# A nanobody against ATPase inhibitor subunit zeta

Target, ATPase inhibitor subunit zeta from *Inquilinus*: MTSLDSRERAIEAAFQHDQETAFRIRTRRDRLLGFWAAELIGFAGAVADAYAADLVAEGVEQRQGSAIARKVRHDLAAHGVSLSAHRLGRKIDALERLARQQVMDESGALAKE

Starting nanobody, numbered sequentially along the chain: EVQLQASGGGLVQAGGSLRLSCAASGSSIDLYAMAWYRQSPGKERELVAKSLDDVTNYADSVKGRFTISNDAAKNTVDLQMNSLKPEDTAVYYCNAKRSRIYLLSSPGGDVWGQGTQVTVSS

Here is the predicted structure of the unmutated complex.
Amino acid sequence: MTSLDSRERAIEAAFQHDQETAFRIRTRRDRLLGFWAAELIGFAGAVADAYAADLVAEGVEQRQGSAIARKVRHDLAAHGVSLSAHRLGRKIDALERLARQQVMDESGALAKE
Amino acid sequence: EVQLQASGGGLVQAGGSLRLSCAASGSSIDLYAMAWYRQSPGKERELVAKSLDDVTNYADSVKGRFTISNDAAKNTVDLQMNSLKPEDTAVYYCNAKRSRIYLLSSPGGDVWGQGTQVTVSS
Repeated sequence: MTSLDSRERAIEAAFQHDQETAFRIRTRRDRLLGFWAAELIGFAGAVADAYAADLVAEGVEQRQGSAIARKVRHDLAAHGVSLSAHRLGRKIDALERLARQQVMDESGALAKE
Repeated sequence: EVQLQASGGGLVQAGGSLRLSCAASGSSIDLYAMAWYRQSPGKERELVAKSLDDVTNYADSVKGRFTISNDAAKNTVDLQMNSLKPEDTAVYYCNAKRSRIYLLSSPGGDVWGQGTQVTVSS
């Protein structure tokens, strides 16, 4: 009796875990983007929290990063913060790298034990 | 536990220039939204310029004349002030607010440097 069925189940479990991790990273990235934009605009406290939460919700709904970038760029411009689409894109990429680091650190801490 | 030391103030003629410097110690300025404020006698302290990740925002009264810049290697935040007007006369303060995107520690309150006097004579 081979363990080919066990290998197939392990591959599927790893794939599902990877999808969950990717979702956590994207969600974290959008929350960080929201806080970053809120800080530039001057939102604080509950207003900043609401802005970031709205951005996360839009990202989940739309499933496209370009929609989030357009919204953030529009909101920044409405508050006197001018930023090219290219520079915002670089910032989103940097925040994704930061989000990945934070999510992986959290997963490593939870995996101990 | 960032500590801020502002310097570079002085007396200057209208139309002149000054460069203010805010030296930070105890932590990297990269973790903070950095800002310059000013306060004239009898008025409330007002935002002049702020910088987060080299994205900047300015008060309307100083746009085109003032430039905020970060130097991570020196751990300083400078304010270049050109075309100075008597209305720019104030005590200038630098400010640091921990950015929430760096979740390595709990956000604290604002940190303020001591003021540096800028006087613009007509």

All structures and binding outcomes described here were computed rather than measured.

## Arginine in place of Lys50

Scoring arginine in place of the binder's Lys50, in CDR2, suggested better binding. Arginine still lay against target Leu40 but gave up lysine's hydrogen bonds to the backbone of Glu39 and Leu40. Binder Asn57 gained a bond to the Leu40 backbone, so the benefit may have been indirect. This candidate became the template for further mutation.

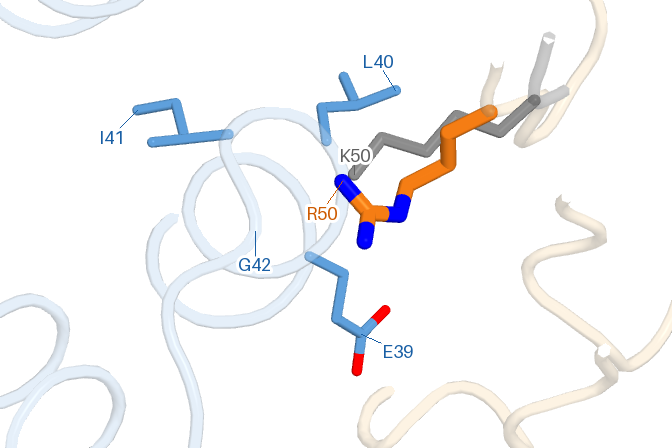
Arginine (orange) in place of Lys50 (gray), with target Glu39, Leu40, Ile41 and Gly42 in blue. These views use one predicted model apiece and draw its polar contacts as dashes; the text follows the consensus of the predictions, so the two can differ.

## Isoleucine in place of Ser99

With isoleucine in place of Ser99, in CDR3, the modelled complex seemed more loosely bound. Serine had hydrogen-bonded to target Glu39, whereas isoleucine could only rest against it. Binder Lys97 gained a salt bridge to that glutamate, but CDR2 lost contacts with target Leu40 and Leu83. The template kept serine.

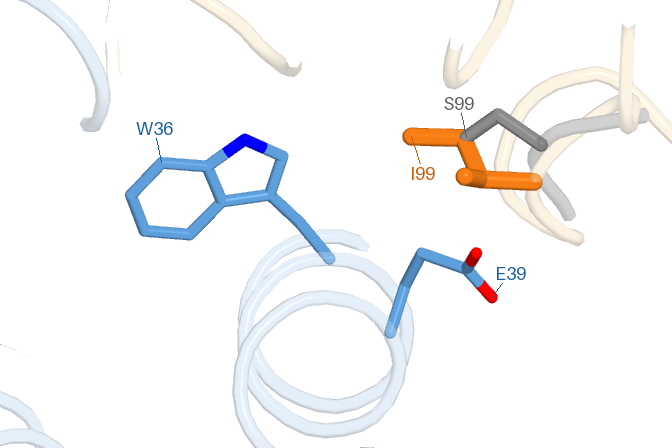
Isoleucine in place of Ser99, beside target Trp36 and Glu39.

## Tyrosine in place of Leu52

For predicted binding, tyrosine in place of Leu52, in CDR2, was highly beneficial. It preserved leucine's contacts with target Trp36 and Leu40 and added packing and a hydrogen bond with Glu39, whose backbone also bonded to binder Arg50. Fuller engagement of the glutamate probably helped in this setting. The mutation was carried forward.

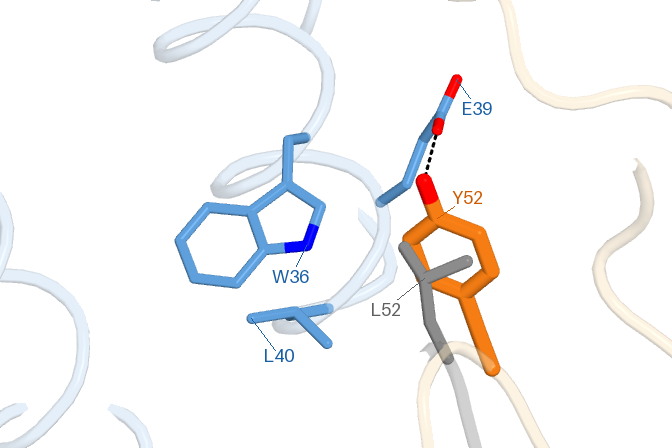
Tyrosine in place of Leu52, with target Trp36, Glu39 and Leu40.

## Asparagine in place of Asp53

Scoring asparagine in place of Asp53, in CDR2, suggested far poorer binding. Aspartate had formed a salt bridge with target Lys91, a hydrogen bond to Trp36 and a backbone bond to Arg87. Removing a negative charge near these basic residues may have been costly, but the candidate could not be placed reliably enough to tell. It was discarded.

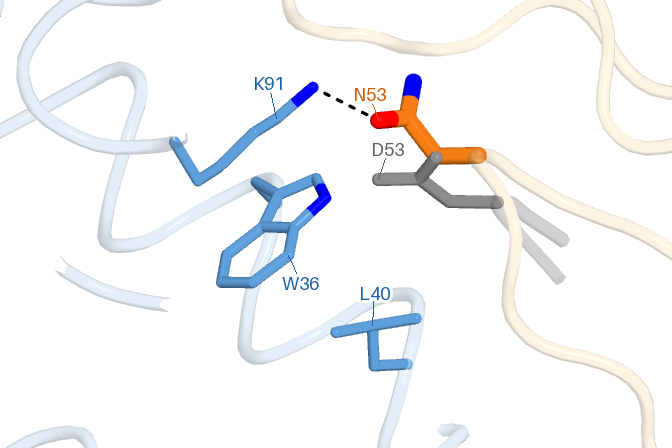
Asparagine in place of Asp53, near target Trp36, Leu40 and Lys91.

## Valine at 33, lysine at 50 and valine at 101

With valine in place of Ala33, lysine in place of Arg50 and valine in place of Ile101, the modelled complex seemed about as tightly bound. Val33, in CDR1, newly reached target Glu39, and Lys50 maintained the bond to that residue's backbone. In CDR3, Val101 kept target Trp36 and Gln102 but exchanged Leu32 and Leu98 for Phe35. The effects may have been small or offsetting, and the template was unchanged.

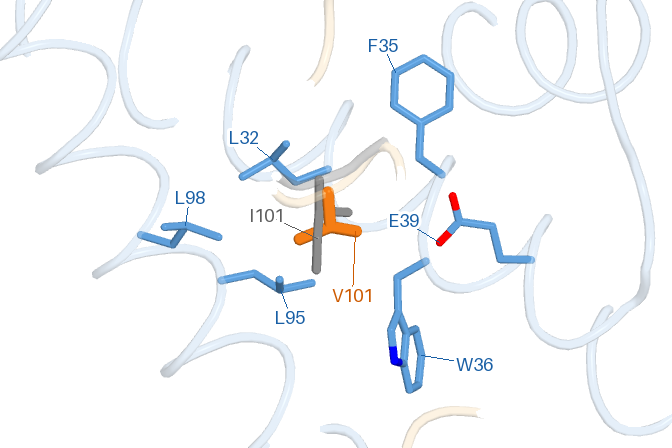
Valine in place of Ile101, among target Leu32, Phe35, Trp36 and Leu98.

## Alanine in place of Ile101

Alanine in place of Ile101 was predicted to be very harmful to binding. Of isoleucine's target partners, Leu32, Trp36, Leu98 and Gln102, only Trp36 remained. A methyl group was probably too small for this hydrophobic patch, and new contacts from binder Tyr102 and Leu104 did not compensate. Isoleucine stayed.

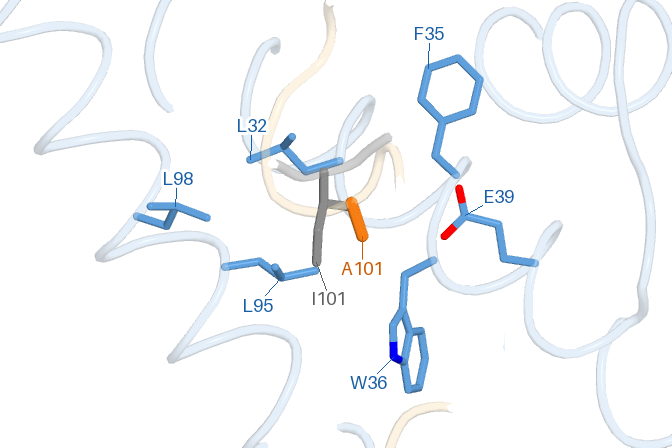
Alanine in place of Ile101, with target Leu32, Phe35, Trp36 and Leu98.

## Glutamine in place of Lys97

Scoring glutamine in place of Lys97, in CDR3, suggested essentially unchanged binding. Neither residue made lasting contact with the target, which likely explained the indifference. The template kept lysine.

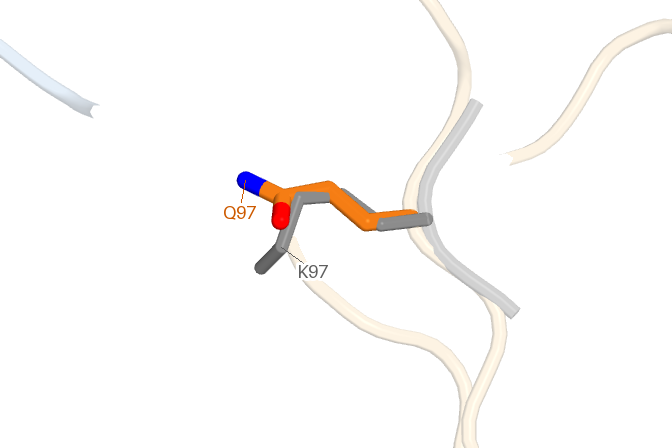
Glutamine in place of Lys97, with no target residue near enough to show.

## Valine at 99, methionine at 101 and arginine at 104

With valine in place of Ser99, methionine in place of Ile101 and arginine in place of Leu104, the modelled complex seemed much more loosely bound. Target Glu39 lost hydrogen bonds from binder positions 52, 99 and 100, though it gained a salt bridge from Lys97. Met101 reached target Leu95 instead of Leu98, while Arg104 left Gln102 and only grazed Asp105. No single mutation could be blamed, and none was kept.

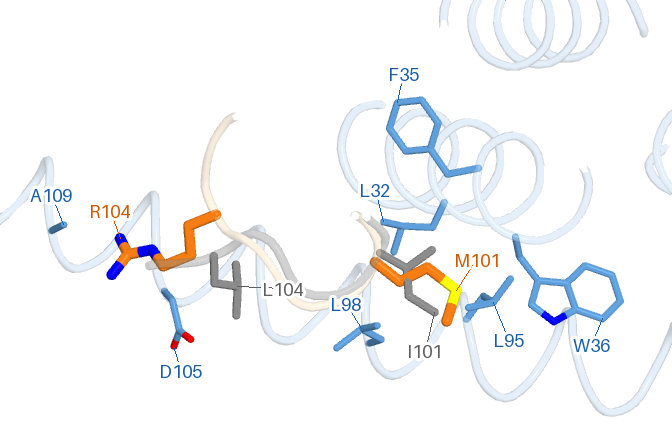
Methionine in place of Ile101 and arginine in place of Leu104, with target Leu32, Trp36, Leu95 and Asp105.

## Phenylalanine in place of Arg100

For predicted binding, phenylalanine in place of Arg100, in CDR3, was very harmful. It retained the contact with target Phe35 and the backbone bond to Glu39, and added packing against Glu39 and Ala48. The salt bridge to target Asp49 disappeared, however, and was apparently worth more than the extra packing. Arginine remained.

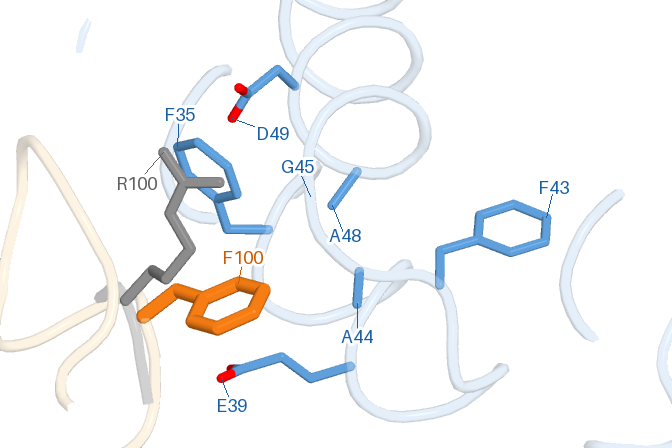
Phenylalanine in place of Arg100, beside target Phe35, Glu39, Ala48 and Asp49.

## Valine at 33, lysine at 50 and leucine at 52

Scoring valine in place of Ala33, lysine in place of Arg50 and leucine in place of Tyr52 suggested better binding. Tyrosine's contacts with target Glu39 vanished, but Val33 now touched that residue and Lys50 met Leu40. Binder Asp54 gained a backbone bond to target Arg87, and binder Val55 reached Trp36.

Because positions 50 and 52 had reverted, this new template differed from the starting nanobody only by Val33. That comparison favored valine, and implied that the value of the earlier mutations depended on their neighbors.

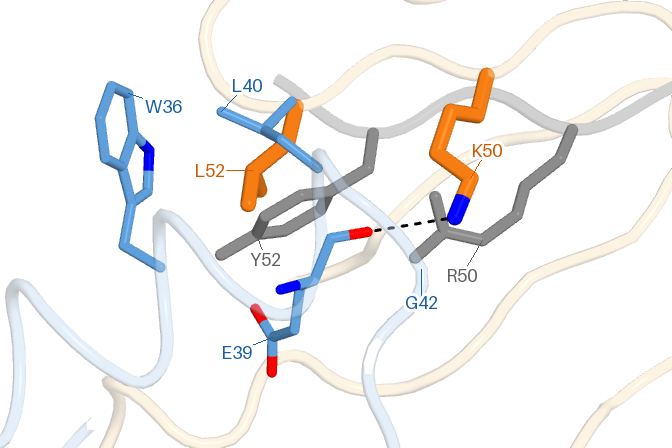
Leucine in place of Tyr52 and lysine in place of Arg50, with target Trp36, Glu39 and Leu40.

## Threonine in place of Leu103

With threonine in place of Leu103, in CDR3, the modelled complex seemed about as tightly bound. Leucine's contact with target Gln102 was lost without replacement, so it probably contributed little. The mutation was not adopted.

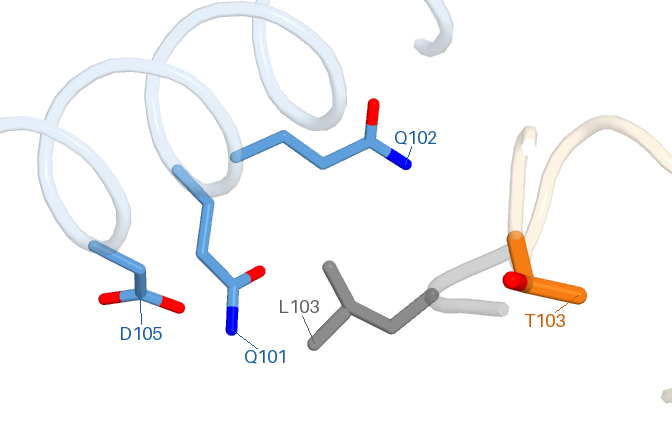
Threonine in place of Leu103, near target Gln101, Gln102 and Asp105.

## Glutamine at 53, valine at 101 and proline at 109

Together, glutamine in place of Asp53, valine in place of Ile101 and proline in place of Gly109 were predicted to benefit binding. Gln53 lost the bond to target Trp36 and held Lys91 by a hydrogen bond instead of a salt bridge. Binder Asp54 gained a salt bridge to target Arg87, perhaps compensating, and binder Asn57 bonded to the backbone of His79.

Val101 touched only target Phe35 and Trp36, while Pro109, in CDR3, made no persistent contact, like the glycine before it. The contributions could not be separated, and all three mutations entered the template.

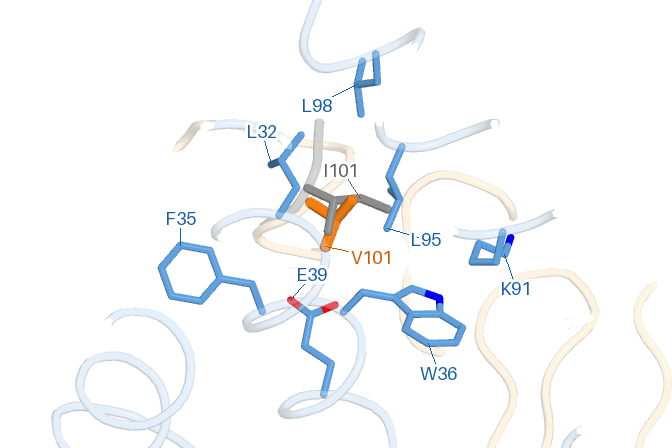
Valine in place of Ile101, with target Leu32, Phe35, Trp36 and Leu98.

## Tyrosine in place of Leu104

Scoring tyrosine in place of Leu104, in CDR3, suggested little or no change in binding. The ring kept the contact with target Gln102 and extended to Arg28 and Leu32, but binder Gln53 lost its bond to Lys91. These changes may have cancelled, and leucine stayed.

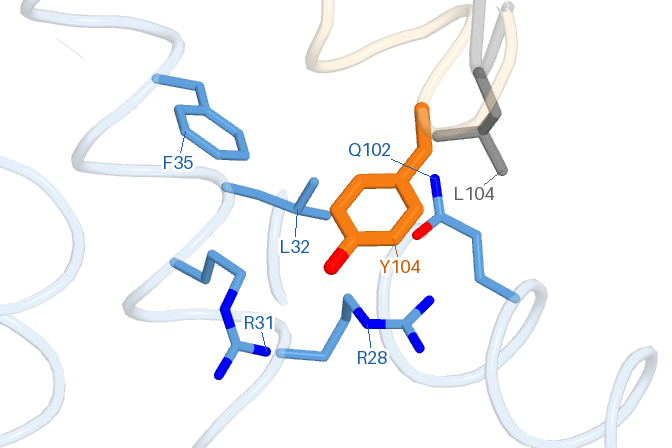
Tyrosine in place of Leu104, beside target Arg28, Leu32 and Gln102.

## Glycine in place of Lys97

With glycine in place of Lys97, the modelled complex seemed about as tightly bound. Neither residue engaged the target consistently, and even removing the side chain appeared tolerable. The template was left as it was.

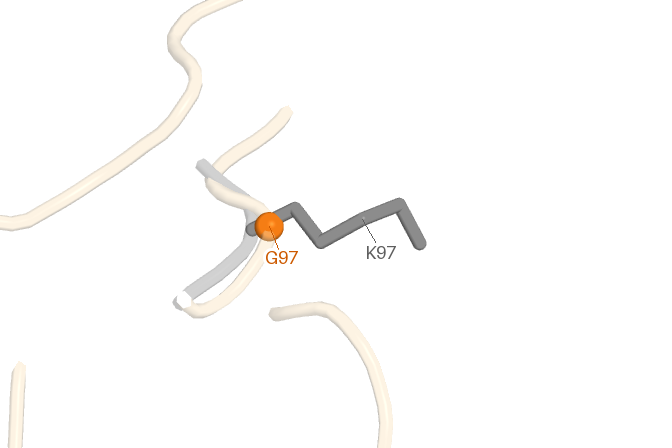
Glycine in place of Lys97, with no target residue close enough to draw.

## Serine in place of Asp54

For predicted binding, serine in place of Asp54, in CDR2, was very harmful. Aspartate had formed salt bridges with target Arg87 and Lys91 and a backbone bond to Arg87. Neutral serine merely brushed Arg87, pointing to lost charge pairing as the likely cause. Aspartate was retained.

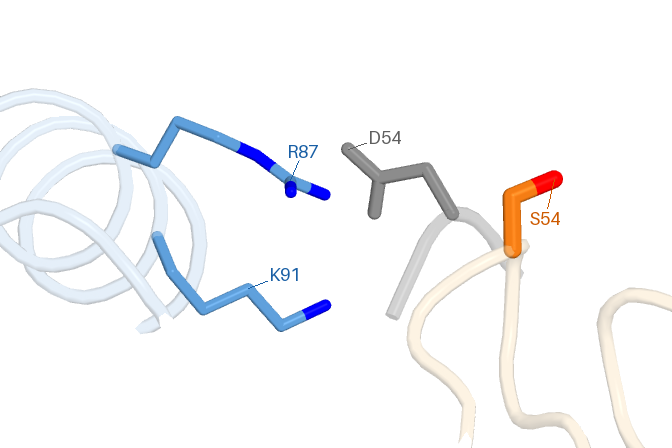
Serine in place of Asp54, with target Arg87 and Lys91.

## Proline at 52, isoleucine at 55 and alanine at 101

Scoring proline in place of Leu52, isoleucine in place of Val55 and alanine in place of Val101 suggested far poorer binding. All three original residues had touched target Trp36, with Val55 also meeting Leu40 and Leu83. Alanine at 101 had fared badly before, but no dependable arrangement emerged to show what happened here. The candidate was dropped.

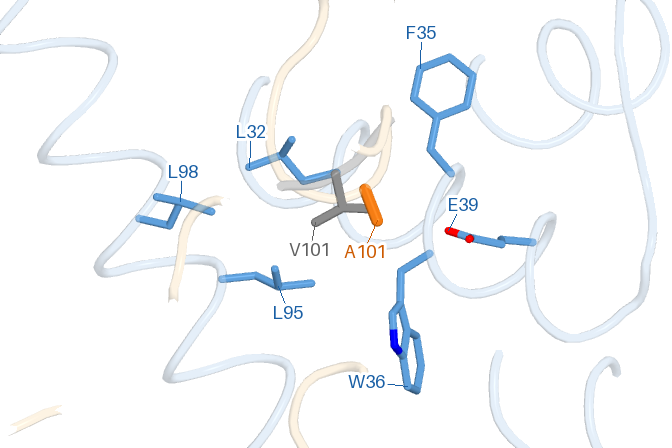
Alanine in place of Val101, near target Leu32, Phe35 and Trp36.

## Lysine at 53, tyrosine at 57 and asparagine at 100

With lysine in place of Gln53, tyrosine in place of Asn57 and asparagine in place of Arg100, the complex was predicted to be much more loosely bound. Its geometry was too uncertain to assign contacts. Lysine might have repelled target Lys91, tyrosine might have disrupted bonds to the Leu40 and His79 backbones, and asparagine offered no charge for Asp49. None was carried forward.

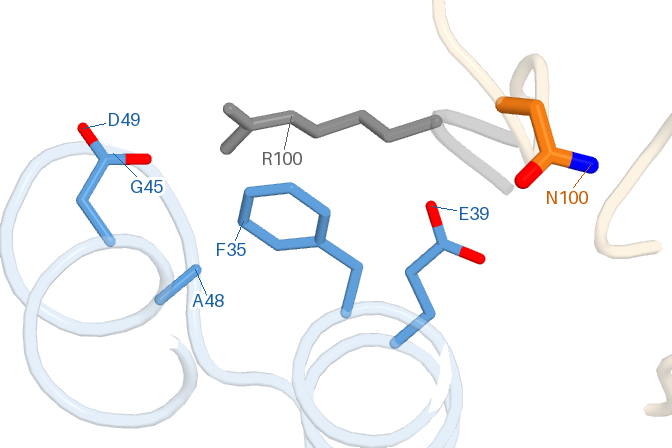
Asparagine in place of Arg100, overlaid on the template's pose, with target Phe35, Glu39 and Asp49.

## Proline in place of Asp54

Proline in place of Asp54 was predicted to harm binding greatly. Packing against target Leu83 and Lys91 replaced the salt bridges and backbone bond. Contacts around target Glu39 also shifted, and binder Gln53 lost its bond to Lys91. As with serine, the missing charge was a plausible cause, and aspartate stayed.

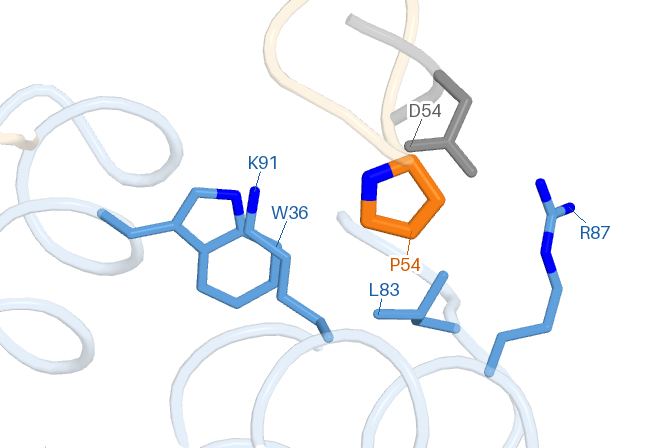
Proline in place of Asp54, beside target Trp36, Leu83, Arg87 and Lys91.

## Histidine in place of Arg100

Scoring histidine in place of Arg100 suggested far poorer binding. No trustworthy placement was found, so contacts could not explain the result. Shorter and mostly uncharged, histidine would probably fail to reproduce arginine's salt bridge to target Asp49. The template kept arginine.

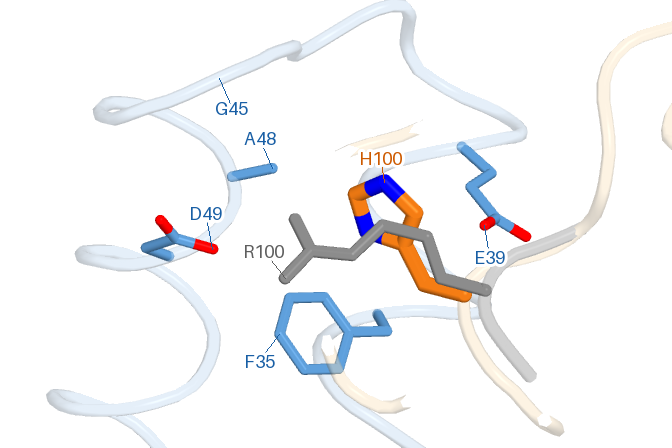
Histidine in place of Arg100, with target Phe35, Glu39 and Asp49.

## The final design and what the target favors

The best design overall had this sequence: EVQLQASGGGLVQAGGSLRLSCAASGSSIDLYVMAWYRQSPGKERELVAKSLQDVTNYADSVKGRFTISNDAAKNTVDLQMNSLKPEDTAVYYCNAKRSRVYLLSSPGPDVWGQGTQVTVSS

It differed from the start by Val33, Gln53, Val101 and Pro109, and was predicted to bind far better, with a confidently modelled interface.

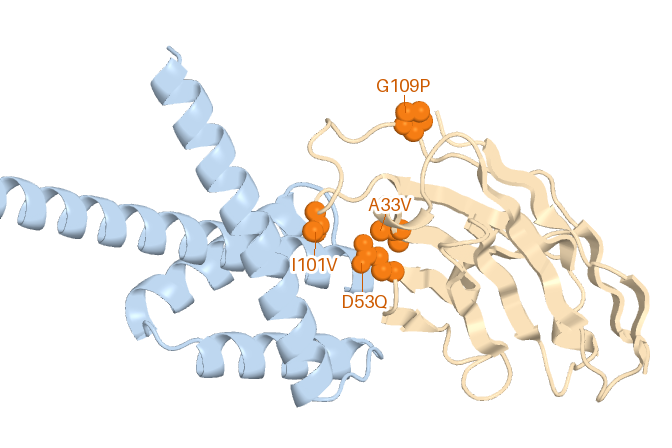
The whole final complex, with the target pale blue, the binder pale orange and side chains that differ from the start as orange spheres.

The predictions favored a hydrophobic center flanked by complementary charges. Binder Leu52, Val55 and Val101 gathered around target Trp36, and Tyr102 lay against Leu98. Position 101 accepted isoleucine or, alongside other mutations, valine. Aspartate at 54 suited target Arg87 and Lys91, and arginine at 100 suited Asp49. Around target Glu39 and Leu40, the preferred arrangement combined packing from Val33 with hydrogen bonds from Lys50, Asn57, Ser99 and the backbone of Arg100.

The predictions argued against removing the charge at binder position 54 or 100, shrinking 101 to alanine, making 99 hydrophobic, or putting asparagine in place of Asp53. Preferences at 50, 52 and 53 appeared to depend on neighboring residues, while the single mutations at 97, 103 and 104 made little predicted difference, even when they added contacts.